# Mutating a nanobody against a Bosea DUF6894 protein

The target, a DUF6894 domain-containing protein from Bosea: MPRFFITSDDGNGAVSHDGPVEFPDRNTATRDAQSSLADVAREKLPGVRRFKSSVKVDDEAGDEVYRASLEFKGQTGAEIRMAADESSDEADRAADDVAASLRSKPS

The starting nanobody: QVQLQESGGGLVQPGGSLRLSCAASGSVFGIHYMGWYRQAPGKQRELVAAITRLGNPNYADSVKGRFTISRDNAKNTVYLQMNSLKPEDTAVYYCTARPFFMSSPYWGQGTQVTVSS

This is the structural model for those sequences.
């Protein structure tokens, strides 16, 4: 059976899994890695606002046969309102700059 | 944070069978590999069998065709069916569970398997 090397990273550094892992084919190795990434994300997400993780699968020849990542970013209502206020302030400054530019143009 | 509870070891005659069980508890969602290692006196600990969360097994050459690993993800339990046992299979068998993002597995306390006439 073909063998694969799995590397995972949850933001605390890459982890190379022990030895090669046998799978019937690369699609099975890929599905196993993908499913594992999702399962661990499910466990970690309660209680965090951001989570980023990745997995890489290489074959015995050293060729990368699969890579995936998951990223979760949550915002509280306060964070959403703060971003809206910043965008409004930026739009106001841009409008003022345009108005000033138009006043200074030769007719 | 993961606790492993092994059962099913014992004394058996050559050619006999045993079934080992190991239940994981605690922070189990991240567990990807479950498996069994064994250690005979004076020898290094060796992999016997491991199985991924989706059920893809890996076996040591010395046990292929005689041992079968399986797991029940709903119960977070791994099983090792050991058939056609030989005196060379005598060892302490350790359950392992490895979370996907951890470099080190969790280990059980081990269960003795003795194959003797």

The site spans a target helix (T28 to K44), strand residues including I6, S8 and V55, and a loop stretch from V15 to P24. All structures and binding outcomes here are computational predictions, not measurements.

Numbering is sequential along each chain rather than by an antibody scheme. Mutations are always in the binder, and each variant is compared with the baseline, the best design so far.

## F to S at position 29, H to F at position 32

In CDR1, F29 rests against target E43, and H32 hydrogen-bonds to target D32 and S36. Seemingly, this variant's predicted affinity is far lower than the baseline's. It has no reliable placement on the target, so neither mutation can be singled out.

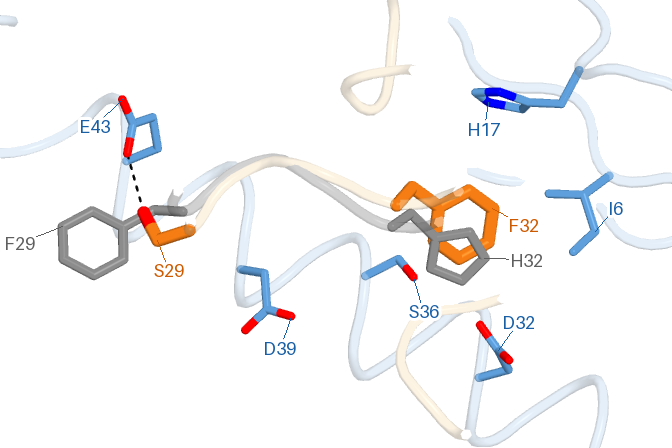
F to S at 29 and H to F at 32 near target H17, D32, S36 and E43, with old side chains gray, new ones orange and target residues blue. These views use one predicted model apiece and draw its polar contacts as dashes; a bond that most other predictions lack is treated as absent in the text.

## Y to L at position 33, P to A at position 57, P to D at position 105

Y33 hydrogen-bonds to target H17 and lies against H17 and V21. P57 grazes target E22, and P105 has no lasting contact. The prediction flags a possible affinity gain, and all three mutations enter the baseline.

L33 meets target P20 and V21, nonpolar partners that suit leucine, while A57 and D105 make little or no contact. Binder L47 and N58 also engage target P20, so a better fit along this loop may explain the shared gain.

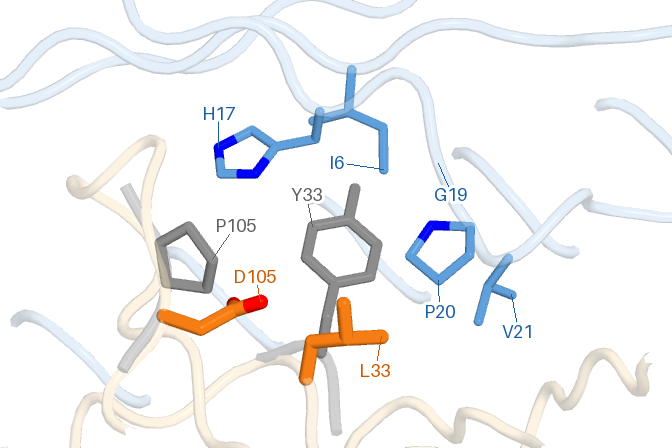
Y to L at 33 and P to D at 105, with target H17, P20 and V21.

## R to Y at position 98, F to L at position 101, S to E at position 103

In CDR3, R98 hydrogen-bonds to the backbone of target G19, F101 covers target S8, D9, D10, V40 and S53, and S103 brushes target V15. Judged against the baseline, the modelled hold is much looser. No dependable complex emerges, though losing both the arginine and the broad ring is a plausible cause.

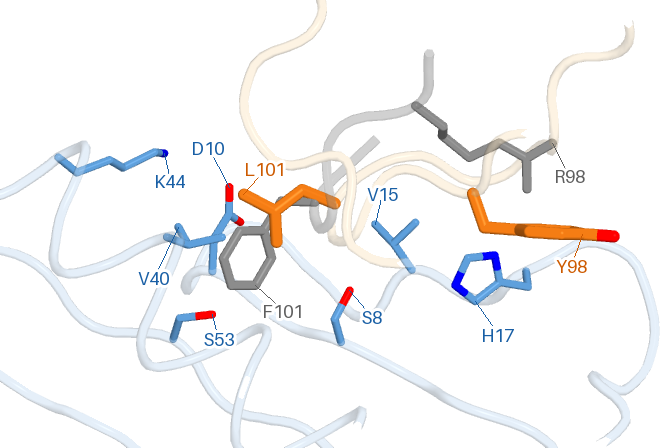
R to Y at 98 and F to L at 101, with target S8, D10, H17 and V40.

## G to S at position 30, H to F at position 32

G30 skims target V40 and E43, while H32 lies against target D32 and hydrogen-bonds to it. Predicted affinity appears higher, and both mutations are kept.

S30 hydrogen-bonds to target E43, and F32 settles against target I6, H17 and V21, a natural setting for a nonpolar ring. L33 loses its packing. Phenylalanine at 32 also appeared in the first variant, so its effect seems to depend on the accompanying changes.

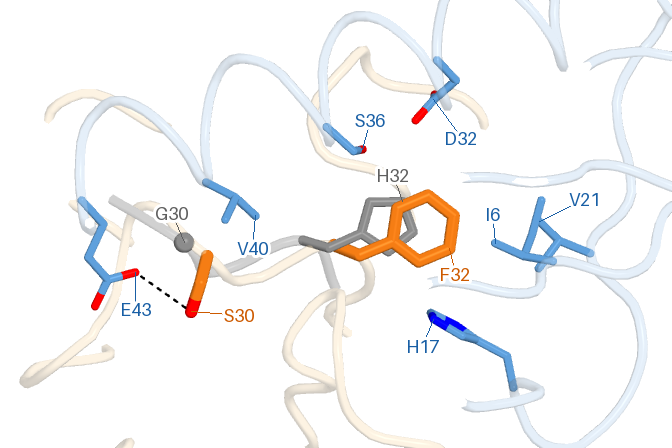
G to S at 30 and H to F at 32, with target I6, H17, V21 and E43.

## P to A at position 99

P99 makes only glancing contact with target H17. This mutation is flagged as a possible gain in computed affinity and joins the baseline.

A99 forms a backbone hydrogen bond with target H17. Proline lacks an amide hydrogen and restricts the backbone, so replacing it probably lets CDR3 align better with the target. L33 also regains target V21, although S30 loses a hydrogen bond to target E43.

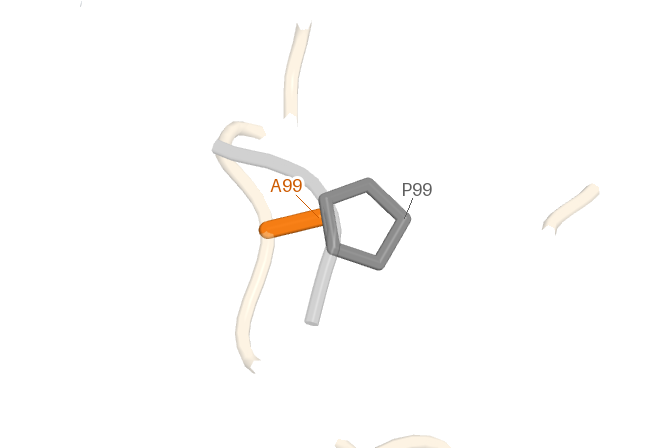
P to A at 99, with no target residue near enough to draw.

## S to G at position 30, R to A at position 53, F to H at position 100

S30 now only grazes the target, R53 forms a salt bridge with target D39, and F100 nestles among target S8, S36, L37, V40 and V55. Against the baseline, the predicted grip is far weaker.

G30 remains peripheral, and A53 has only a backbone hydrogen bond to target D32. H100 hydrogen-bonds to the two serines but loses the aliphatic partners. The new polar contacts probably cannot repay the lost hydrophobic packing and charge pair.

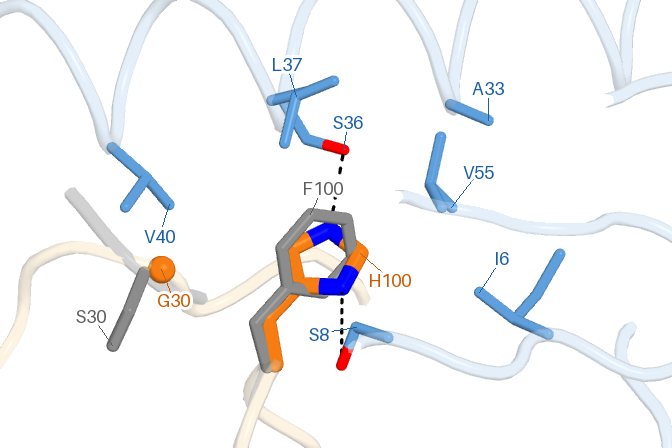
S to G at 30 and F to H at 100, with target S8, S36, L37, V40 and V55.

## L to N at position 54, R to N at position 98, S to H at position 103

L54 leans on target R31, D32 and S35. R98 contacts target H17 and G19, and S103 has a backbone hydrogen bond to target H17. Computed affinity looks much lower, and the binder's position is uncertain. Asparagine may lack both leucine's nonpolar surface and arginine's reach.

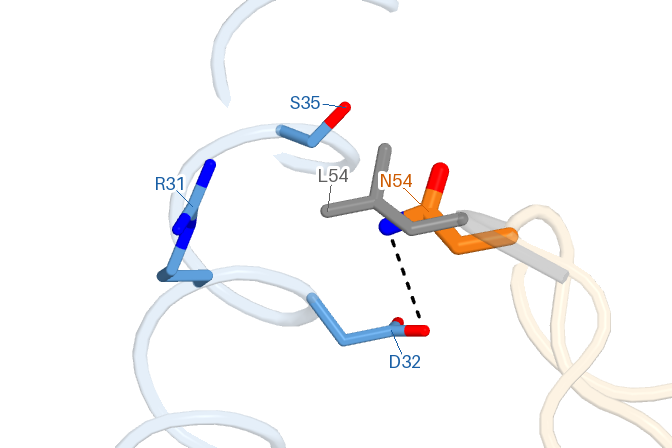
L to N at 54, with target R31, D32 and S35.

## N to R at position 58, A to S at position 99

N58 sits against target M1 and E22, and A99 has its backbone bond to target H17. The flag here is a possible large loss of predicted affinity.

R58 gains a salt bridge with target E22, and S99 keeps the backbone bond. However, F101 slips away from target S8 and D9 toward E43. That disturbance may outweigh the new charge pair.

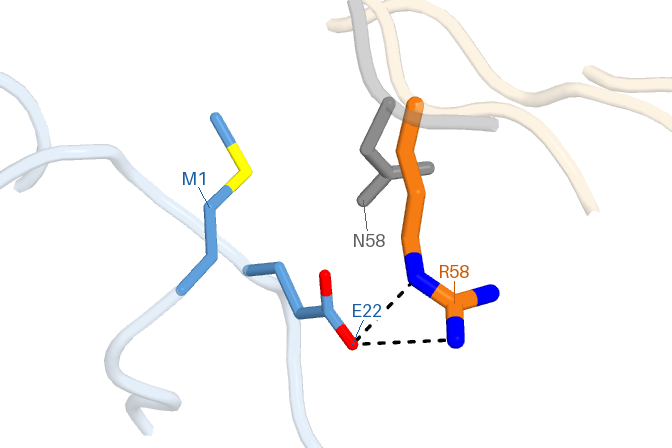
N to R at 58, with target M1 and E22.

## N to D at position 56, S to N at position 103

N56 lightly touches target P24, T28 and D32, while the S103 backbone bonds to target H17. The modelled hold is far looser than the baseline's.

D56 rests on target P24 but brings a negative charge close to target D32. N103 loses the backbone bond and only skims the target loop. Repulsion and the missing bond could both contribute.

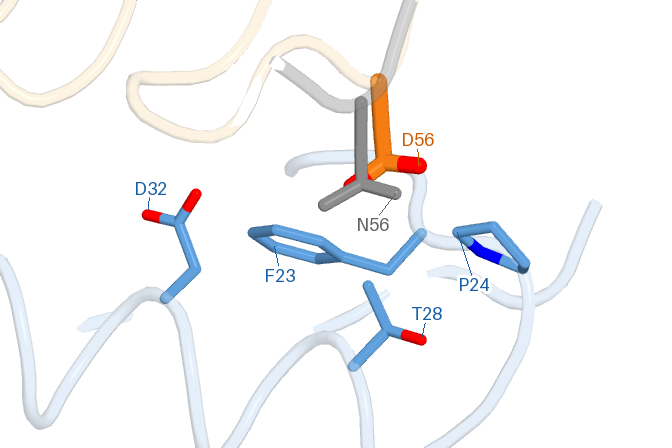
N to D at 56, with target F23, P24, T28 and D32.

## F to S at position 29

Tested alone this time, the mutation removes a ring lying across target D39, R42 and E43. Predicted affinity seems lower than the baseline's.

S29 reaches only target E43. Charged side chains have nonpolar stems that a ring can cover, and serine is probably too small to do the same.

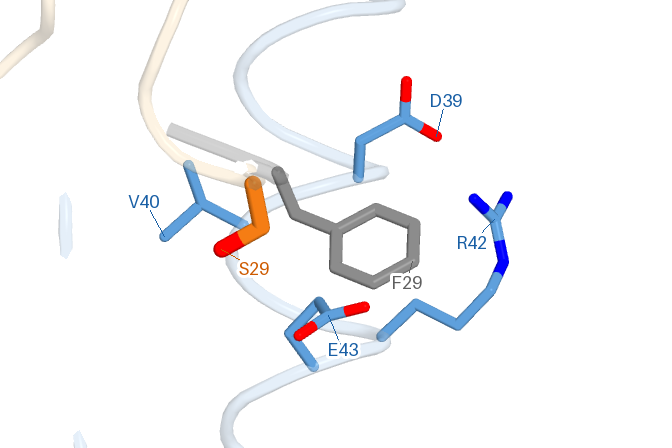
F to S at 29, with target D39, R42 and E43.

## S to T at position 27, L to Y at position 54

S27 hydrogen-bonds to target E43, and L54 fits against target R31, D32 and S35. The prediction flags a possible steep drop in affinity, with no trustworthy binding geometry. Tyrosine may be too bulky so close to the helix, but threonine could share the blame.

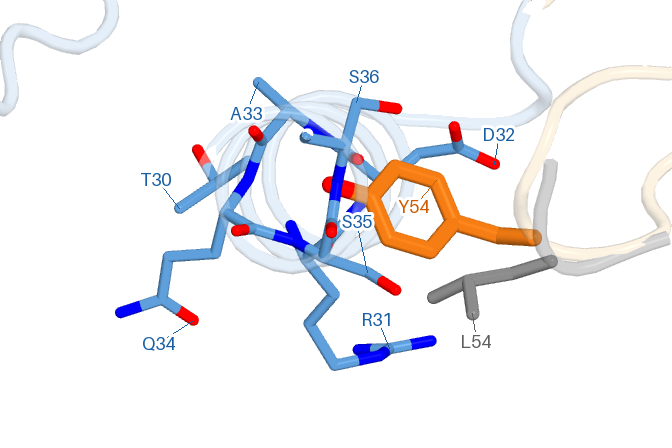
L to Y at 54, overlaid on the baseline pose, with target R31, D32 and S35.

## F to H at position 32, L to Y at position 54, A to Q at position 99

F32 contacts target I6 and H17, L54 rests on the target helix, and the A99 backbone bonds to target H17. Compared with the baseline, the computed hold is much weaker, and the placement is again unreliable. Tyrosine at 54 is a recurring suspect, although the more polar ring at 32 or the longer side chain at 99 may also hurt.

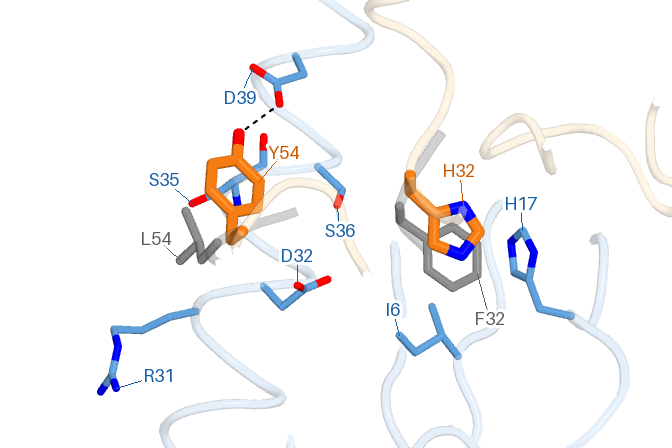
F to H at 32 and L to Y at 54, with target I6, H17, R31, D32 and S35.

## F to G at position 29, R to L at position 53, L to I at position 54

All three original residues grip the target helix: F29 at D39, R42 and E43, R53 at D39, and L54 at R31, D32 and S35. Seemingly, predicted affinity falls sharply, and no convincing complex forms. Removing a ring and a salt bridge together could explain this, so isoleucine's own effect is unknown.

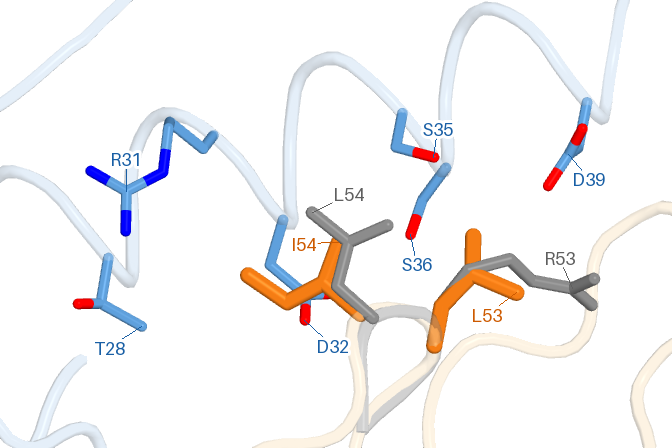
R to L at 53 and L to I at 54, overlaid on the baseline pose, with target D32, S35 and D39.

## N to T at position 56, S to P at position 103

N56 is loosely in touch with target P24, T28 and D32, and S103 has its backbone bond to target H17. The computed flag is a possible affinity gain, and both mutations carry forward.

T56 nestles against target M1 and F23, and P103 against target V15. Threonine's methyl group and proline's ring suit these nonpolar partners. The backbone bond at 103 disappears, as it did with asparagine, but here added packing may compensate.

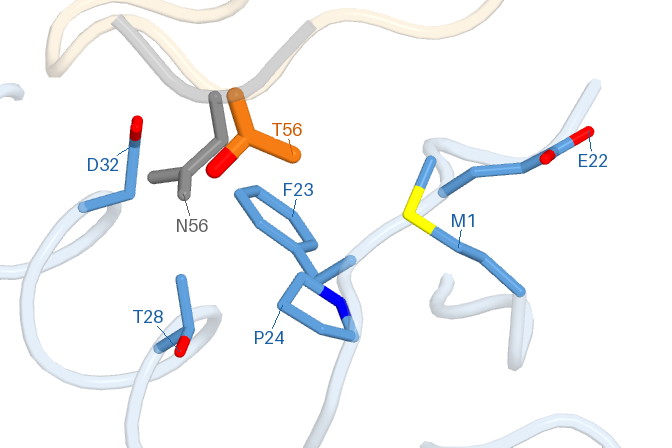
N to T at 56, with target M1, F23, P24 and D32.

## N to G at position 58

N58 lies against target E22. Judged against the baseline, this variant's predicted hold is far looser.

G58 scarcely reaches target M1 and E22. Farther away, S27 loses its hydrogen bond to target E43, and F101 leaves target S53. Asparagine may help seat the whole binder, although the local contacts alone do not explain so large a loss.

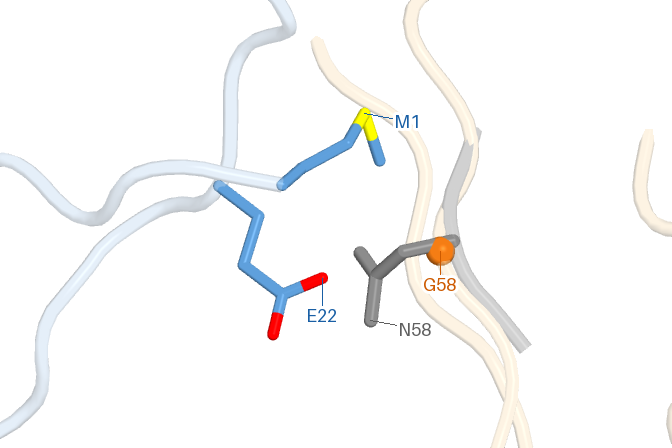
N to G at 58, with target M1 and E22.

## T to K at position 52, F to Q at position 100, M to Y at position 102

T52 touches target F23 and hydrogen-bonds to target D32. F100 occupies its largely hydrophobic pocket, and the M102 backbone bonds to target H17. Modelled affinity appears much lower, and the binder finds no well-defined position. Glutamine probably suits the pocket poorly, as histidine seemed to, while the larger residues at 52 and 102 may add crowding.

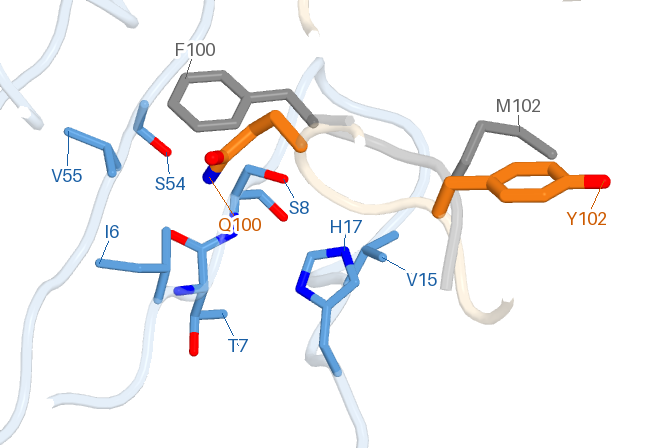
F to Q at 100 and M to Y at 102, overlaid on the baseline pose, with target I6, S8, H17 and V55.

## S to T at position 27, F to L at position 101

S27 touches and hydrogen-bonds to target E43, while F101 spans target S8, D9, D10, V40 and S53. The prediction flags a possible large affinity loss.

L101 retains most of those partners but misses target S53. T27 has no persistent contact, and binder V28 and F29 lose their backbone bonds to target E43. Either the shifted CDR1 or the smaller side chain at 101 could be responsible.

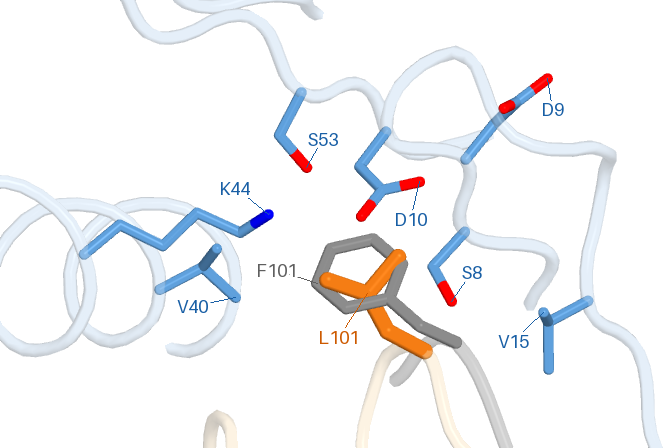
F to L at 101, with target S8, D9, D10, V40 and S53.

## What this target wants from a binder

The best design carries S30, F32, L33, T56, A57, A99, P103 and D105 as its changes. Its interface is confidently modelled, and it is predicted to bind far better than the starting nanobody.

Its sequence: QVQLQESGGGLVQPGGSLRLSCAASGSVFSIFLMGWYRQAPGKQRELVAAITRLGTANYADSVKGRFTISRDNAKNTVYLQMNSLKPEDTAVYYCTARAFFMPSDYWGQGTQVTVSS

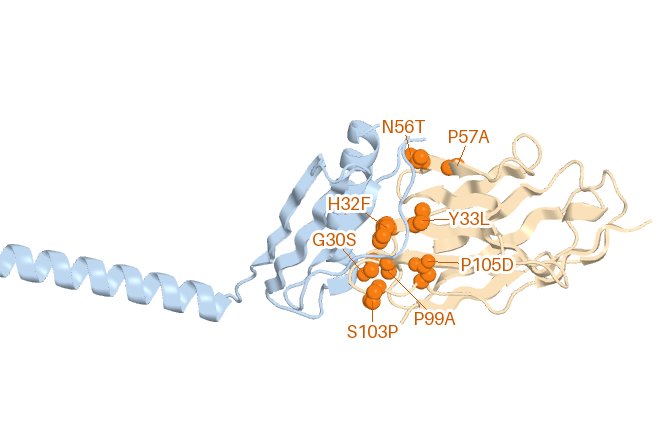
The final complex, with the target pale blue, the binder pale orange and side chains that differ from the start as orange spheres.

In CDR3, the predictions favor phenylalanine at 100, against target L37, V40 and V55, and at 101, across target S8 to D10 and S53. They favor alanine over proline at 99, with backbone hydrogen bonds from 99 and 102 to target H17 and R98 alongside.

On the target helix, they favor serine at 27 and a ring at 29 near E43, arginine at 53 opposite D39, and compact T52 and L54 beside D32. Elsewhere, nonpolar contact is preferred, with binder F32 on target I6, L33 on V21, T56 on M1 and F23, and P103 on V15. Asparagine at 58 is favored beside target E22.

The predictions argue against shrinking 29 or 58, the only losses traced to single mutations. With less certainty, they discourage polar residues at 100, tyrosine at 54, threonine at 27, a negative charge at 56, and any new salt bridge that comes at the expense of CDR3 packing.